# Side-chain swaps in an antibody Fv against a Tepidiphilus DUF2442 protein

The target is a DUF2442 domain-containing protein from Tepidiphilus.

Target sequence, possibly a single domain: MEITEESFIQAQQRMEELRQRGHAICAHYDPAKNRIVIGLNTGMEISFPPDRVPGLGDATAEELAAIEISPSGLGLHWPRRDVDLFLPAVLQGEFGSRTALIHG

Starting Fv, numbered sequentially along each chain: VH: EVKLVESGGGLVQPGGSLSLSCAASGFTFSSYRMTWVRQPPGKALEWLALIRDYPRGYTTEYSASVKGRFTISRDNSQSILYLQMNALRAEDSATYYCTRALRFMYGSAYWGQGTTLTVSS VL: DIQMTQSPASLSVSVGETVTITCRATKNISYYLAWYQQKQGRSPQLLVYAAILLEDGVPSRFSGSGSGTQFSLRINSLQSEDFGNYYCQHADNKSMTFGGGTKLEIK

Computed backbone of the complex, before any changes:
């Protein structure tokens, strides 16, 4: 993201705007379809395969099923794999190349 | 109130060993990742090691600068974090901080006041 | 390995001004960046996590922005208690890397 004066002004309000645009209220793993499923406050449901998330592609169904949602609803956490996912990036279609997760 | 208190710093000769400890209170100790970070006088912060929480089996990671010389460990019954430092060198002279990680996004939310190690002959 | 380059190394400003400190990563780290303040003789304190989220209790004049490889911390309407050192940090599940720091001094 290119950093501008407008982006700085908007950053002060970003937490609440991000939450209102979409935050997780529930999450689970569907082993039959091999998909992580996230329900949003907006009423939408999104899903994606675990191998899109660095660090989850080789996880077991039990590990994938253990999902925690951060208090803000903007983070998803898989404690048994120590993987954190930032939901606003996912809503933009970005799972990103994160070198530390690729190294693990 | 979350509180972290480091102790065990002092003066050591090169090649020596020292164990630091960090007494933790005000939270469920075993539920949090803990780290050690150091800061040489007048220089930047440097991460040294982390030890994970109960769901992650208390596994550890080390920076390349200390791997093989330093060992992080925890006593979850007493809520104490440790750093065993061996084969100490002059460049290990620093203030050492104990930190408690965030539960989300890996940063260090709480820091102790630090304990100072000086390695000199 | 990921390196974090912080700029400027030091900055001399007056109370009431707005300052911007930048941090650049050698690889895409998405939003896995934190900002810390360290006042002279004190321990660091977390200001921003996930690149853009303000830690509880941190004044709203602080804000973080950026993702990927370029990040900024902005302090609006600088106050006397804001002088000190600032560090960015990449942190993930296996390692952490701090930037070299920025010293913010009174003009």
């Amino acid at each position: 993201m290119e950093i501008t004066e407008e982006s700085f002004i908007q950053a002060q309000q970003r937490m609440e705007e991000l939450r209102q645009r979409g935050h997780a209220i529930c999450a689970h793993y569907d082993p039959a379809k091999n998909r992580i499923v996230i329900g949003l406050n907006t009423g939408m449901e999104i899903s994606f395969p675990p191998d899109r998330v660095p660090g989850l592609g080789d996880a077991t169904a039990e590990e994938l099923a253990a999902i925690e949602i951060s208090p803000s609803g903007l983070g998803l956490h898989w404690p048994r794999r120590d993987v954190d996912l930032f939901l606003p990036a996912v809503l933009q279609g970005e799972f990103g190349s994160r070198t530390a997760l690729i190294h693990g | 109130e979350v509180k972290l208190v480091e102790s065990g710093g002092g003066l050591v000769q090169p090649g020596g060993s020292l164990s630091l400890s960090c007494a933790a209170s005000g939270f469920t100790f075993s539920s949090y990742r803990m780290t050690w970070v150091r800061q040489p006088p007048g220089k930047a912060l440097e991460w040294l090691a982390l030890i994970r929480d109960y769901p992650r089996g208390y596994t550890t990671e080390y920076s390349a600068s200390v791997k093989g010389r330093f060992t992080i460990s925890r006593d979850n019954s007493q809520s104490i974090l440790y750093l065993q430092m061996n084969a100490l060198r002059a460049e290990d002279s620093a203030t050492y901080y104990c930190t408690r990680a965030l539960r989300f996004m890996y940063g260090s939310a709480y820091w102790g006041q630090g304990t100072t190690l000086t390695v000199s002959s | 390995d990921i390196q974090m380059t912080q700029s400027p190394a030091s900055l001399s400003v007056s109370v009431g001004e707005t300052v911007t400190i930048t941090c650049r990563a050698t690889k895409n780290i998405s939003y896995y960046l934190a900002w810390y303040q360290q006042k002279q003789g004190r321990s660091p304190q977390l200001l921003v996590y996930a690149a853009i989220l303000l830690e509880d209790g941190v004044p709203s004049r602080f804000s973080g922005s950026g993702s990927g490889t370029q990040f900024s911390l902005r302090i609006n309407s600088l106050q006397s208690e804001d002088f000190g050192n600032y560090y960015c940090q990449h942190a993930d599940n296996k390692s952490m890397t701090f930037g070299g720091g920025t010293k913010l001094e009174i003009k």

All structures and binding effects described here are computed predictions, not measurements.

## VL contacts with target Phe86 and Asp84

The first variant carries VL I52D. In the starting design, which serves as the parent, VL Ile52 of CDR-L2 rests against target Phe86. The predicted affinity class for this swap is severely compromised. No reliable binding pose emerges, probably because a charged carboxylate is a poor replacement for a hydrocarbon beside an aromatic ring. The swap is discarded.

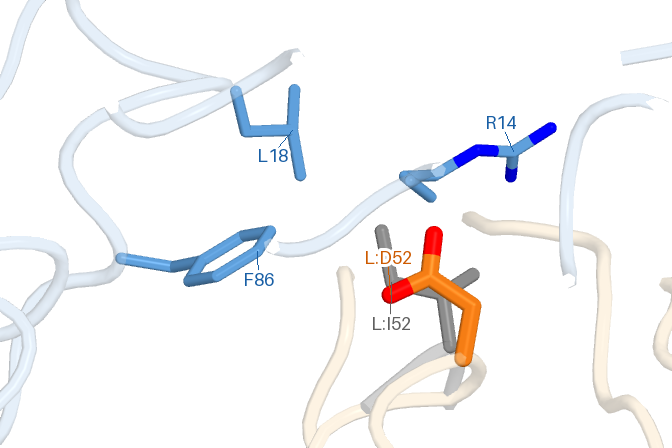
VL I52D overlaid on the parent's pose near target Arg14, Leu18 and Phe86, with the old side chain gray, the new one orange and target residues blue. Here and below, any dashes link polar atoms that lie close in one sampled model; the discussion ignores those that don't recur across predictions.

VL Y32W changes a CDR-L1 tyrosine that lies against target Asp84 and hydrogen-bonds to its backbone. The swap renders the binder less potent at binding the target, as modelled, and is dropped. The placement of the Fv becomes uncertain. Tryptophan is bulkier and lacks the hydroxyl, so it may be unable to reproduce the backbone bond.

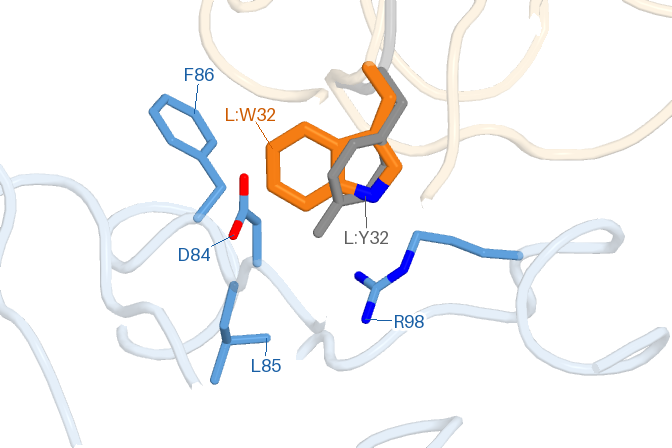
VL Y32W overlaid on the parent's pose near target Asp84, Leu85, Phe86 and Arg98.

## The VH loops and their VL neighbours

VH R52H and VH R103T are introduced together. VH Arg52, in CDR-H2, packs against target Asp82 and forms a salt bridge with it, while VH Arg103, in CDR-H3, only grazes target Glu68, His77 and Asp84. Under this pair, predicted affinity goes down sharply, and the parent stands. The complex cannot be modelled with confidence. Losing the salt bridge is a plausible cause, since histidine is shorter and mostly neutral, but the two effects cannot be separated.

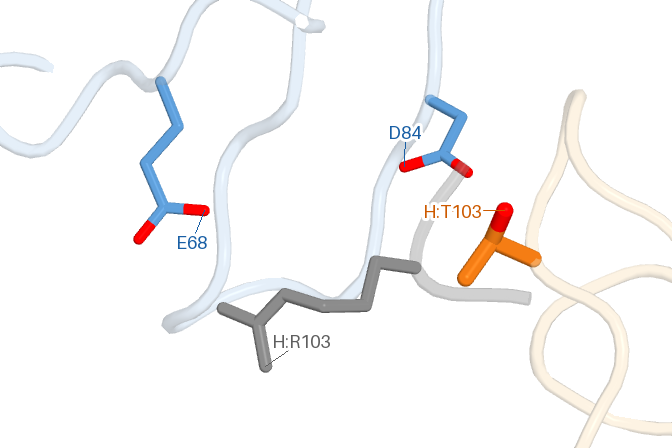
VH R103T overlaid on the parent's pose near target Glu68 and Asp84.

The next variant combines VH F104V with VL L53K. VH Phe104 of CDR-H3 sits against target Gly75, Asp84 and Phe86, and VL Leu53 of CDR-L2 touches target Met15 and Phe86. The computed affinity class is heavily compromised, so neither swap is kept. No dependable pose is found. Valine covers less surface and lysine adds charge, so either could weaken the nonpolar enclosure of target Phe86.

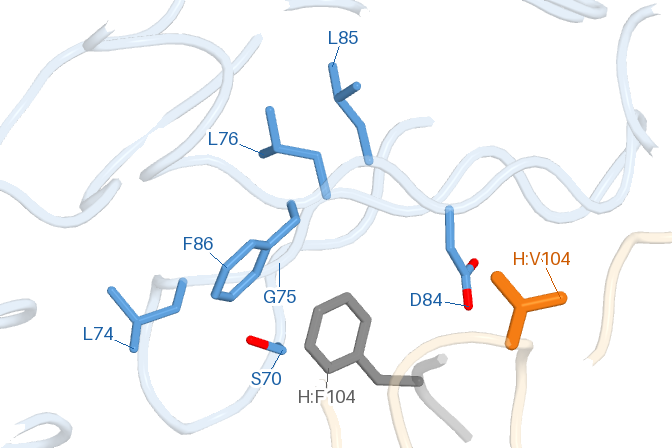
VH F104V overlaid on the parent's pose near target Gly75, Asp84 and Phe86.

VL H90T alters a CDR-L3 histidine that has no persistent contact with the target. It is predicted to render the binder far less potent and is rejected. The binding mode is left unresolved. Direct contacts do not explain this result, although the histidine might support the shape of its loop.

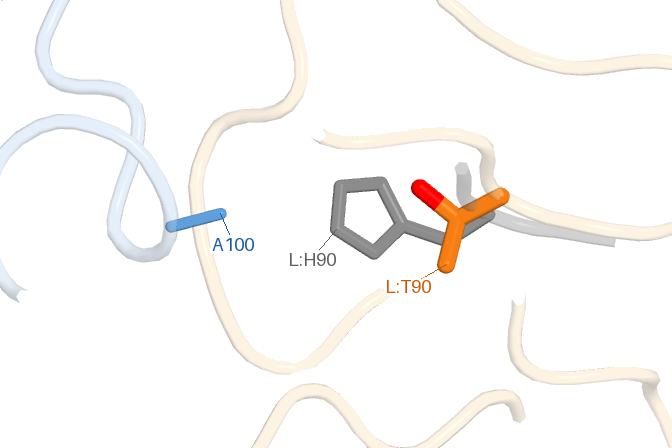
VL H90T overlaid on the parent's pose near target Ala100.

VH Y106H is paired with VL N93S. VH Tyr106 of CDR-H3 hydrogen-bonds to the backbone of target Asp82 and Asp84 and leans on the latter. VL Asn93 of CDR-L3 touches target Asp82 and also bonds to its backbone. Under these swaps, modelled affinity goes down steeply, and the parent is retained. There is no trustworthy pose. Histidine may fall short of the backbone that tyrosine reaches, though this variant cannot assign the loss to either swap.

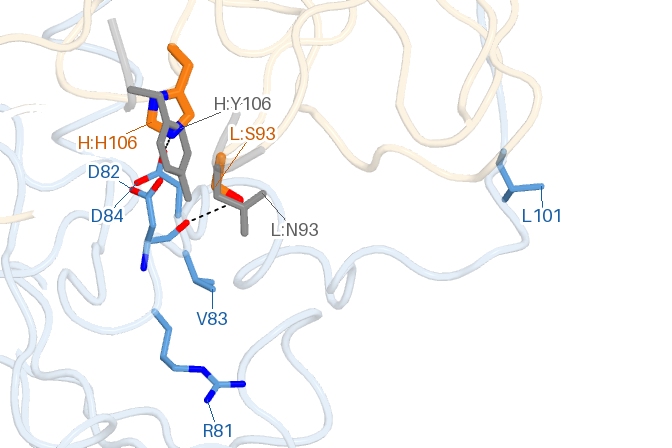
VH Y106H and VL N93S with target Arg81, Asp82, Val83 and Asp84.

## CDR-H2 together with CDR-L1 and CDR-L2

VH R52N accompanies a repeat of VL Y32W, replacing both a salt-bridge partner of target Asp82 and a backbone-bonding partner of target Asp84. The predicted affinity class is severely compromised, and the pair is set aside. Again the Fv finds no well-defined position. The drop exceeds that for VL Y32W alone, suggesting that neutral asparagine cannot stand in for VH Arg52.

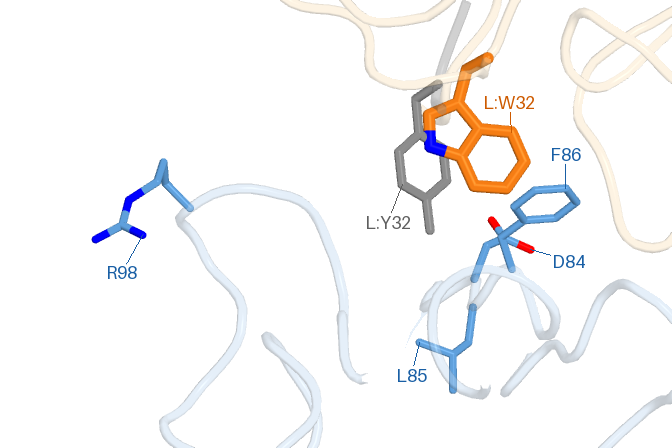
VL Y32W with target Asp84, Leu85, Phe86 and Arg98.

VH R52N is next combined with VL I52K, at the isoleucine that touches target Phe86. In the prediction, this renders the binder much less potent, leaving the parent unchanged. No credible complex results. Together with VL I52D, the result is consistent with a nonpolar site that accepts neither charge, but the missing arginine could also account for it.

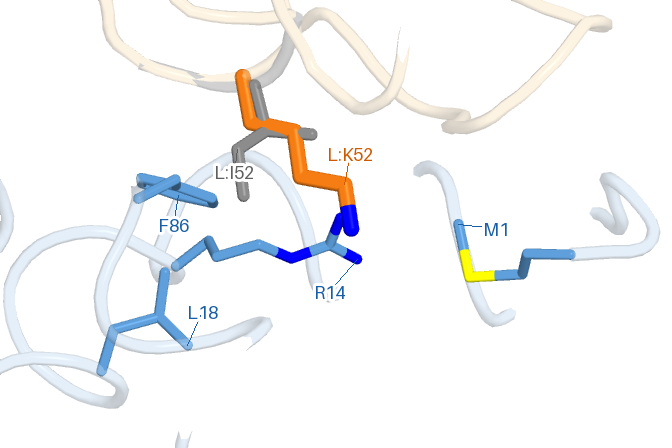
VL I52K overlaid on the parent's pose near target Arg14, Leu18 and Phe86.

## Target Glu68 and the Pro79–Asp82 stretch

VH R103Y replaces the arginine that brushes target Glu68, His77 and Asp84. Under this swap, predicted affinity goes up, and the variant becomes the parent. VH Tyr103 hydrogen-bonds to target Glu68 and packs against target His77 and Asp84.

The pose also moves. VH Phe104 gains a main-chain hydrogen bond to target Asp84 but leaves target Gly75, while VH Met105 picks up target Gly75 and His77. VH Arg52 loses its packing against target Asp82, and VH Tyr106 loses its bond to that residue's backbone. The gain probably comes from turning a loose contact into a defined polar one, with the ring adding surface.

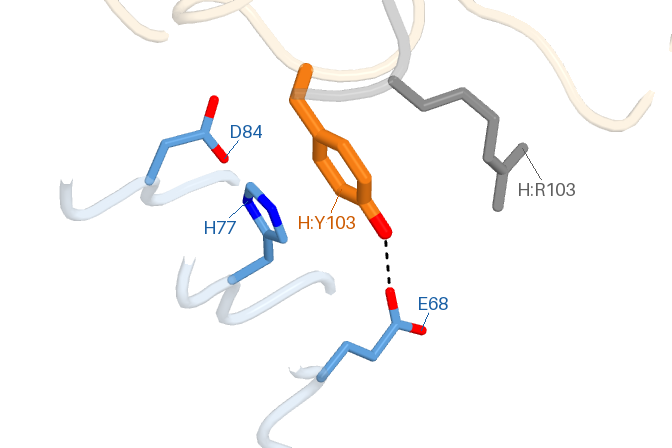
VH R103Y with target Glu68, His77 and Asp84, the parent being overlaid on the variant's pose.

VH R56M and VL M96Y follow together. VH Arg56 of CDR-H2 packs against target Pro79 and Asp82, bonding to the backbone of the first and forming a salt bridge with the second. VL Met96 of CDR-L3 makes no lasting target contact. The predicted affinity class is improved, and both swaps pass into the new parent.

VH Met56 lies along target Arg80, Arg81 and Asp82, while VL Tyr96 likewise has no stable contact. In the shifted pose, VH Pro55 meets target Pro79 and Arg80, and VH Arg52 packs against target Asp82 again. The new contacts of VH Phe104 with target Asp84 and of VH Met105 with target Gly75 lapse, as does VH Tyr103's packing on target Asp84. Neutral methionine may sit more easily than arginine beside two target arginines, but an indirect contribution from VL Tyr96 cannot be excluded.

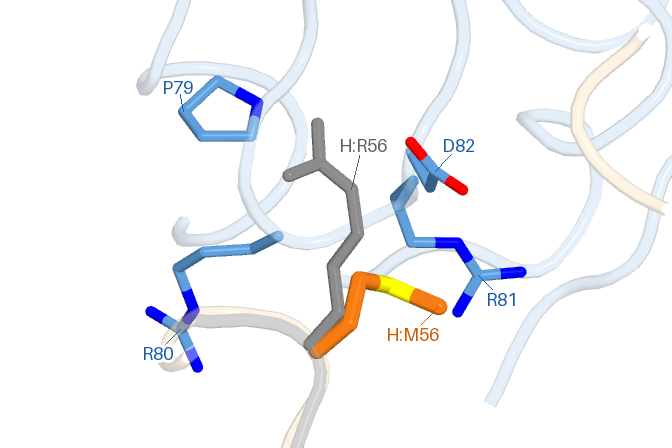
VH R56M with target Pro79, Arg80, Arg81 and Asp82, the parent being overlaid on the variant's pose.

## Around target Asp82

VH R52D and VL N93Y change two neighbours of target Asp82, the arginine that pairs with its charge and the asparagine that bonds to its backbone. They are computed to render the binder far less potent and are not adopted. No pose is convincing. Aspartate would repel the target carboxylate and tyrosine may crowd the site, so either could be responsible.

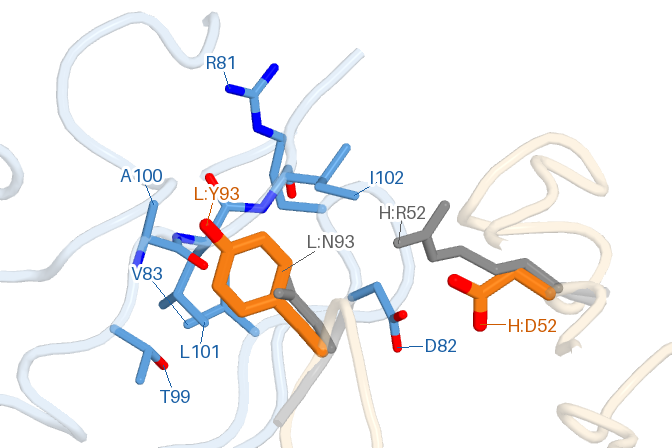
VL N93Y and VH R52D overlaid on the parent's pose near target Arg81, Asp82 and Val83.

VH R33Y replaces the CDR-H1 arginine, which also forms a salt bridge with target Asp82. Under this swap, expected affinity goes down markedly, so the arginine stays. The model no longer settles on a pose. As a lone swap, it suggests that positive charge matters here and that a hydroxyl is no substitute.

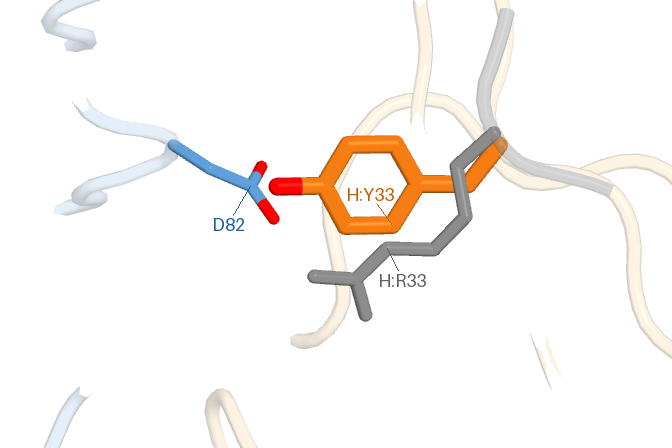
VH R33Y overlaid on the parent's pose near target Asp82.

VH M56D comes with VL H90N. VH Met56 lines target Arg80 through Asp82, and VL His90 in this parent lightly touches target Ser97 and Thr99. The modelled affinity class is badly compromised, and both swaps are discarded. The pose is indeterminate. Aspartate might seem suited to the target arginines, but it offers little packing surface and brings negative charge near target Asp82. Replacing VL His90 was costly before, however, and may suffice to explain the loss.

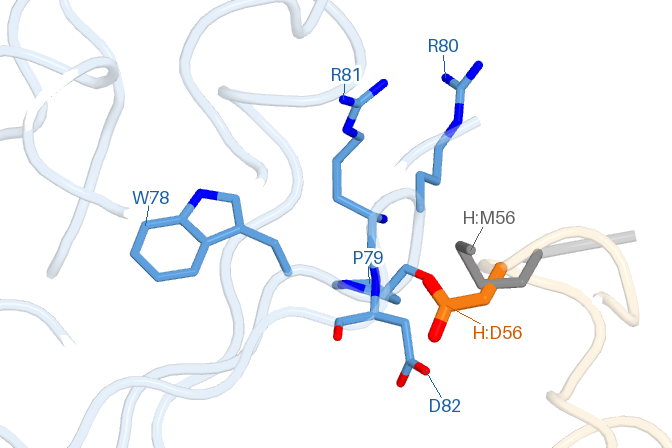
VH M56D overlaid on the parent's pose near target Arg80, Arg81 and Asp82.

VL N93D changes only the asparagine that touches target Asp82 and bonds to its backbone. It renders the binder much less potent in the prediction and is not carried forward. No reliable pose remains. Since the size hardly changes, the likely causes are the lost amide donor and repulsion between two carboxylates.

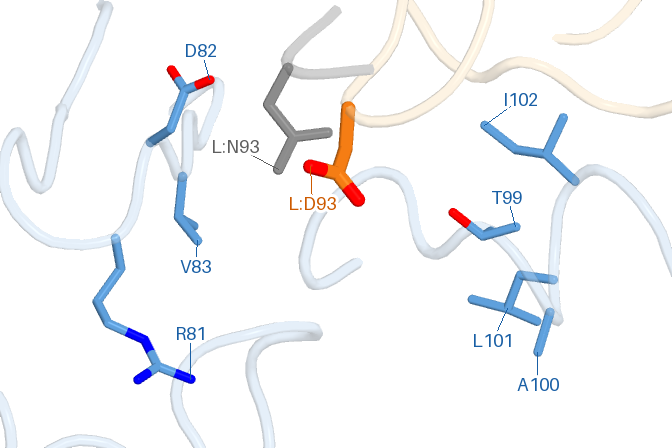
VL N93D with target Arg81, Asp82 and Val83.

## CDR-H3 and CDR-L3

VH Y103R is combined with VL N93S. In the parent, VH Tyr103 hydrogen-bonds to target Glu68, and VL Asn93 contacts target Asp82 and its backbone. Under this pair, predicted affinity goes up, and the variant becomes the parent.

The restored VH Arg103 now forms a salt bridge with target Glu68, which it only grazed at the start. VL Ser93 keeps the backbone bond to target Asp82 and adds one to its side chain. VL Leu53 gains contact with target Leu74, while VL Tyr32 loses a bond to the backbone of target Phe86. Either swap may drive the gain. Serine's acceptance here also suggests that VH Y106H caused the earlier loss, although the parent has since changed.

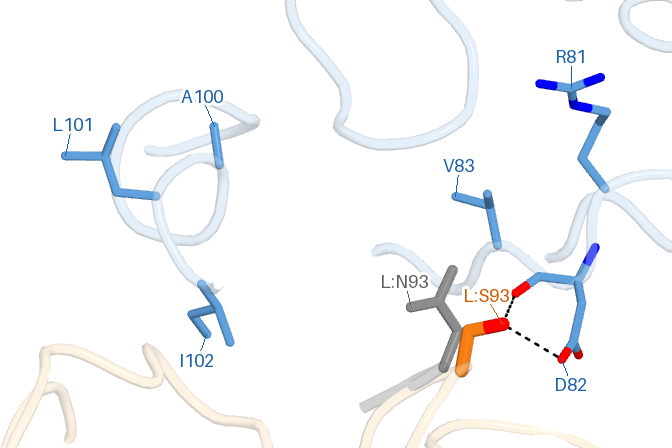
VL N93S with target Arg81, Asp82 and Val83.

VH R103F replaces the arginine now paired with target Glu68. The predicted affinity class is compromised, and the parent is kept. VH Phe103 packs against target Ser70, His77 and Asp84 but makes no bond to target Glu68. VH Phe104 trades target Gly75 and Phe86 for target Val83 and a main-chain bond to target Asp84. VH Met105 adds packing on target Asp84, and VH Tyr106 loses its bond to the backbone of target Asp82. Ring packing apparently cannot replace the polar link that both tyrosine and arginine can supply.

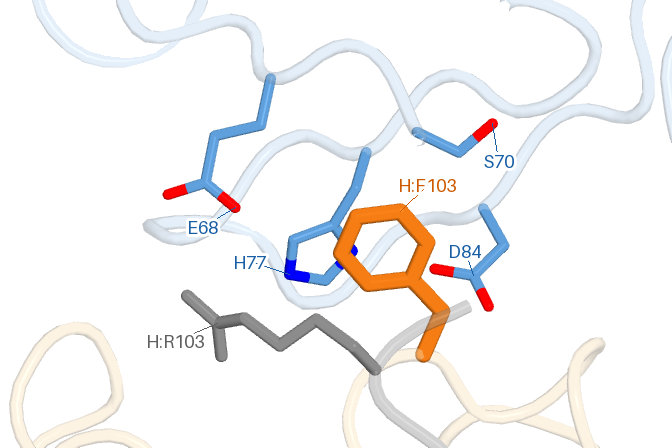
VH R103F with target Glu68, Ser70, His77 and Asp84.

## The resulting Fv

The best design overall differs from the start by VH R56M, VL N93S and VL M96Y, with VH position 103 back at arginine. It is predicted to bind far better than the starting Fv, and its interface is modelled with confidence.

Best sequence: VH: EVKLVESGGGLVQPGGSLSLSCAASGFTFSSYRMTWVRQPPGKALEWLALIRDYPMGYTTEYSASVKGRFTISRDNSQSILYLQMNALRAEDSATYYCTRALRFMYGSAYWGQGTTLTVSS VL: DIQMTQSPASLSVSVGETVTITCRATKNISYYLAWYQQKQGRSPQLLVYAAILLEDGVPSRFSGSGSGTQFSLRINSLQSEDFGNYYCQHADSKSYTFGGGTKLEIK

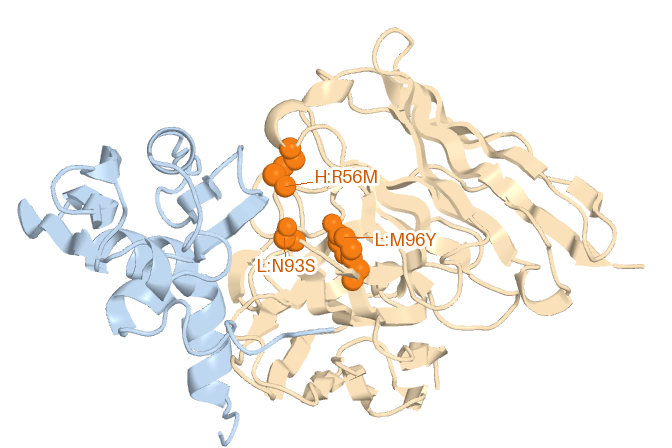
The whole final complex, with the target pale blue, the binder pale orange and side chains that differ from the start as orange spheres.

## What the target asks of a binder

The predictions favor positive charge and hydrogen-bond donors around target Asp82: arginines at VH 33 and VH 52, and a small neutral donor such as serine at VL 93. They favor tyrosines at VH 106 and VL 32 for bonding to the target's Asp82–Asp84 backbone. Target Phe86 is best served by nonpolar and aromatic neighbours, including VH Phe104, VL Ile52 and VL Leu53. VH 103 does best with a side chain that can bond to target Glu68, and methionine suits VH 56 beside target Arg80 and Arg81. The evidence for VH 52, 56, 104 and 106, VL 53 and serine at VL 93 comes only from paired swaps.

The predictions disfavor carboxylates near target Asp82, charges against target Phe86, tryptophan at VL 32 and phenylalanine at VH 103. They also argue for keeping VL His90, even though it hardly meets the target.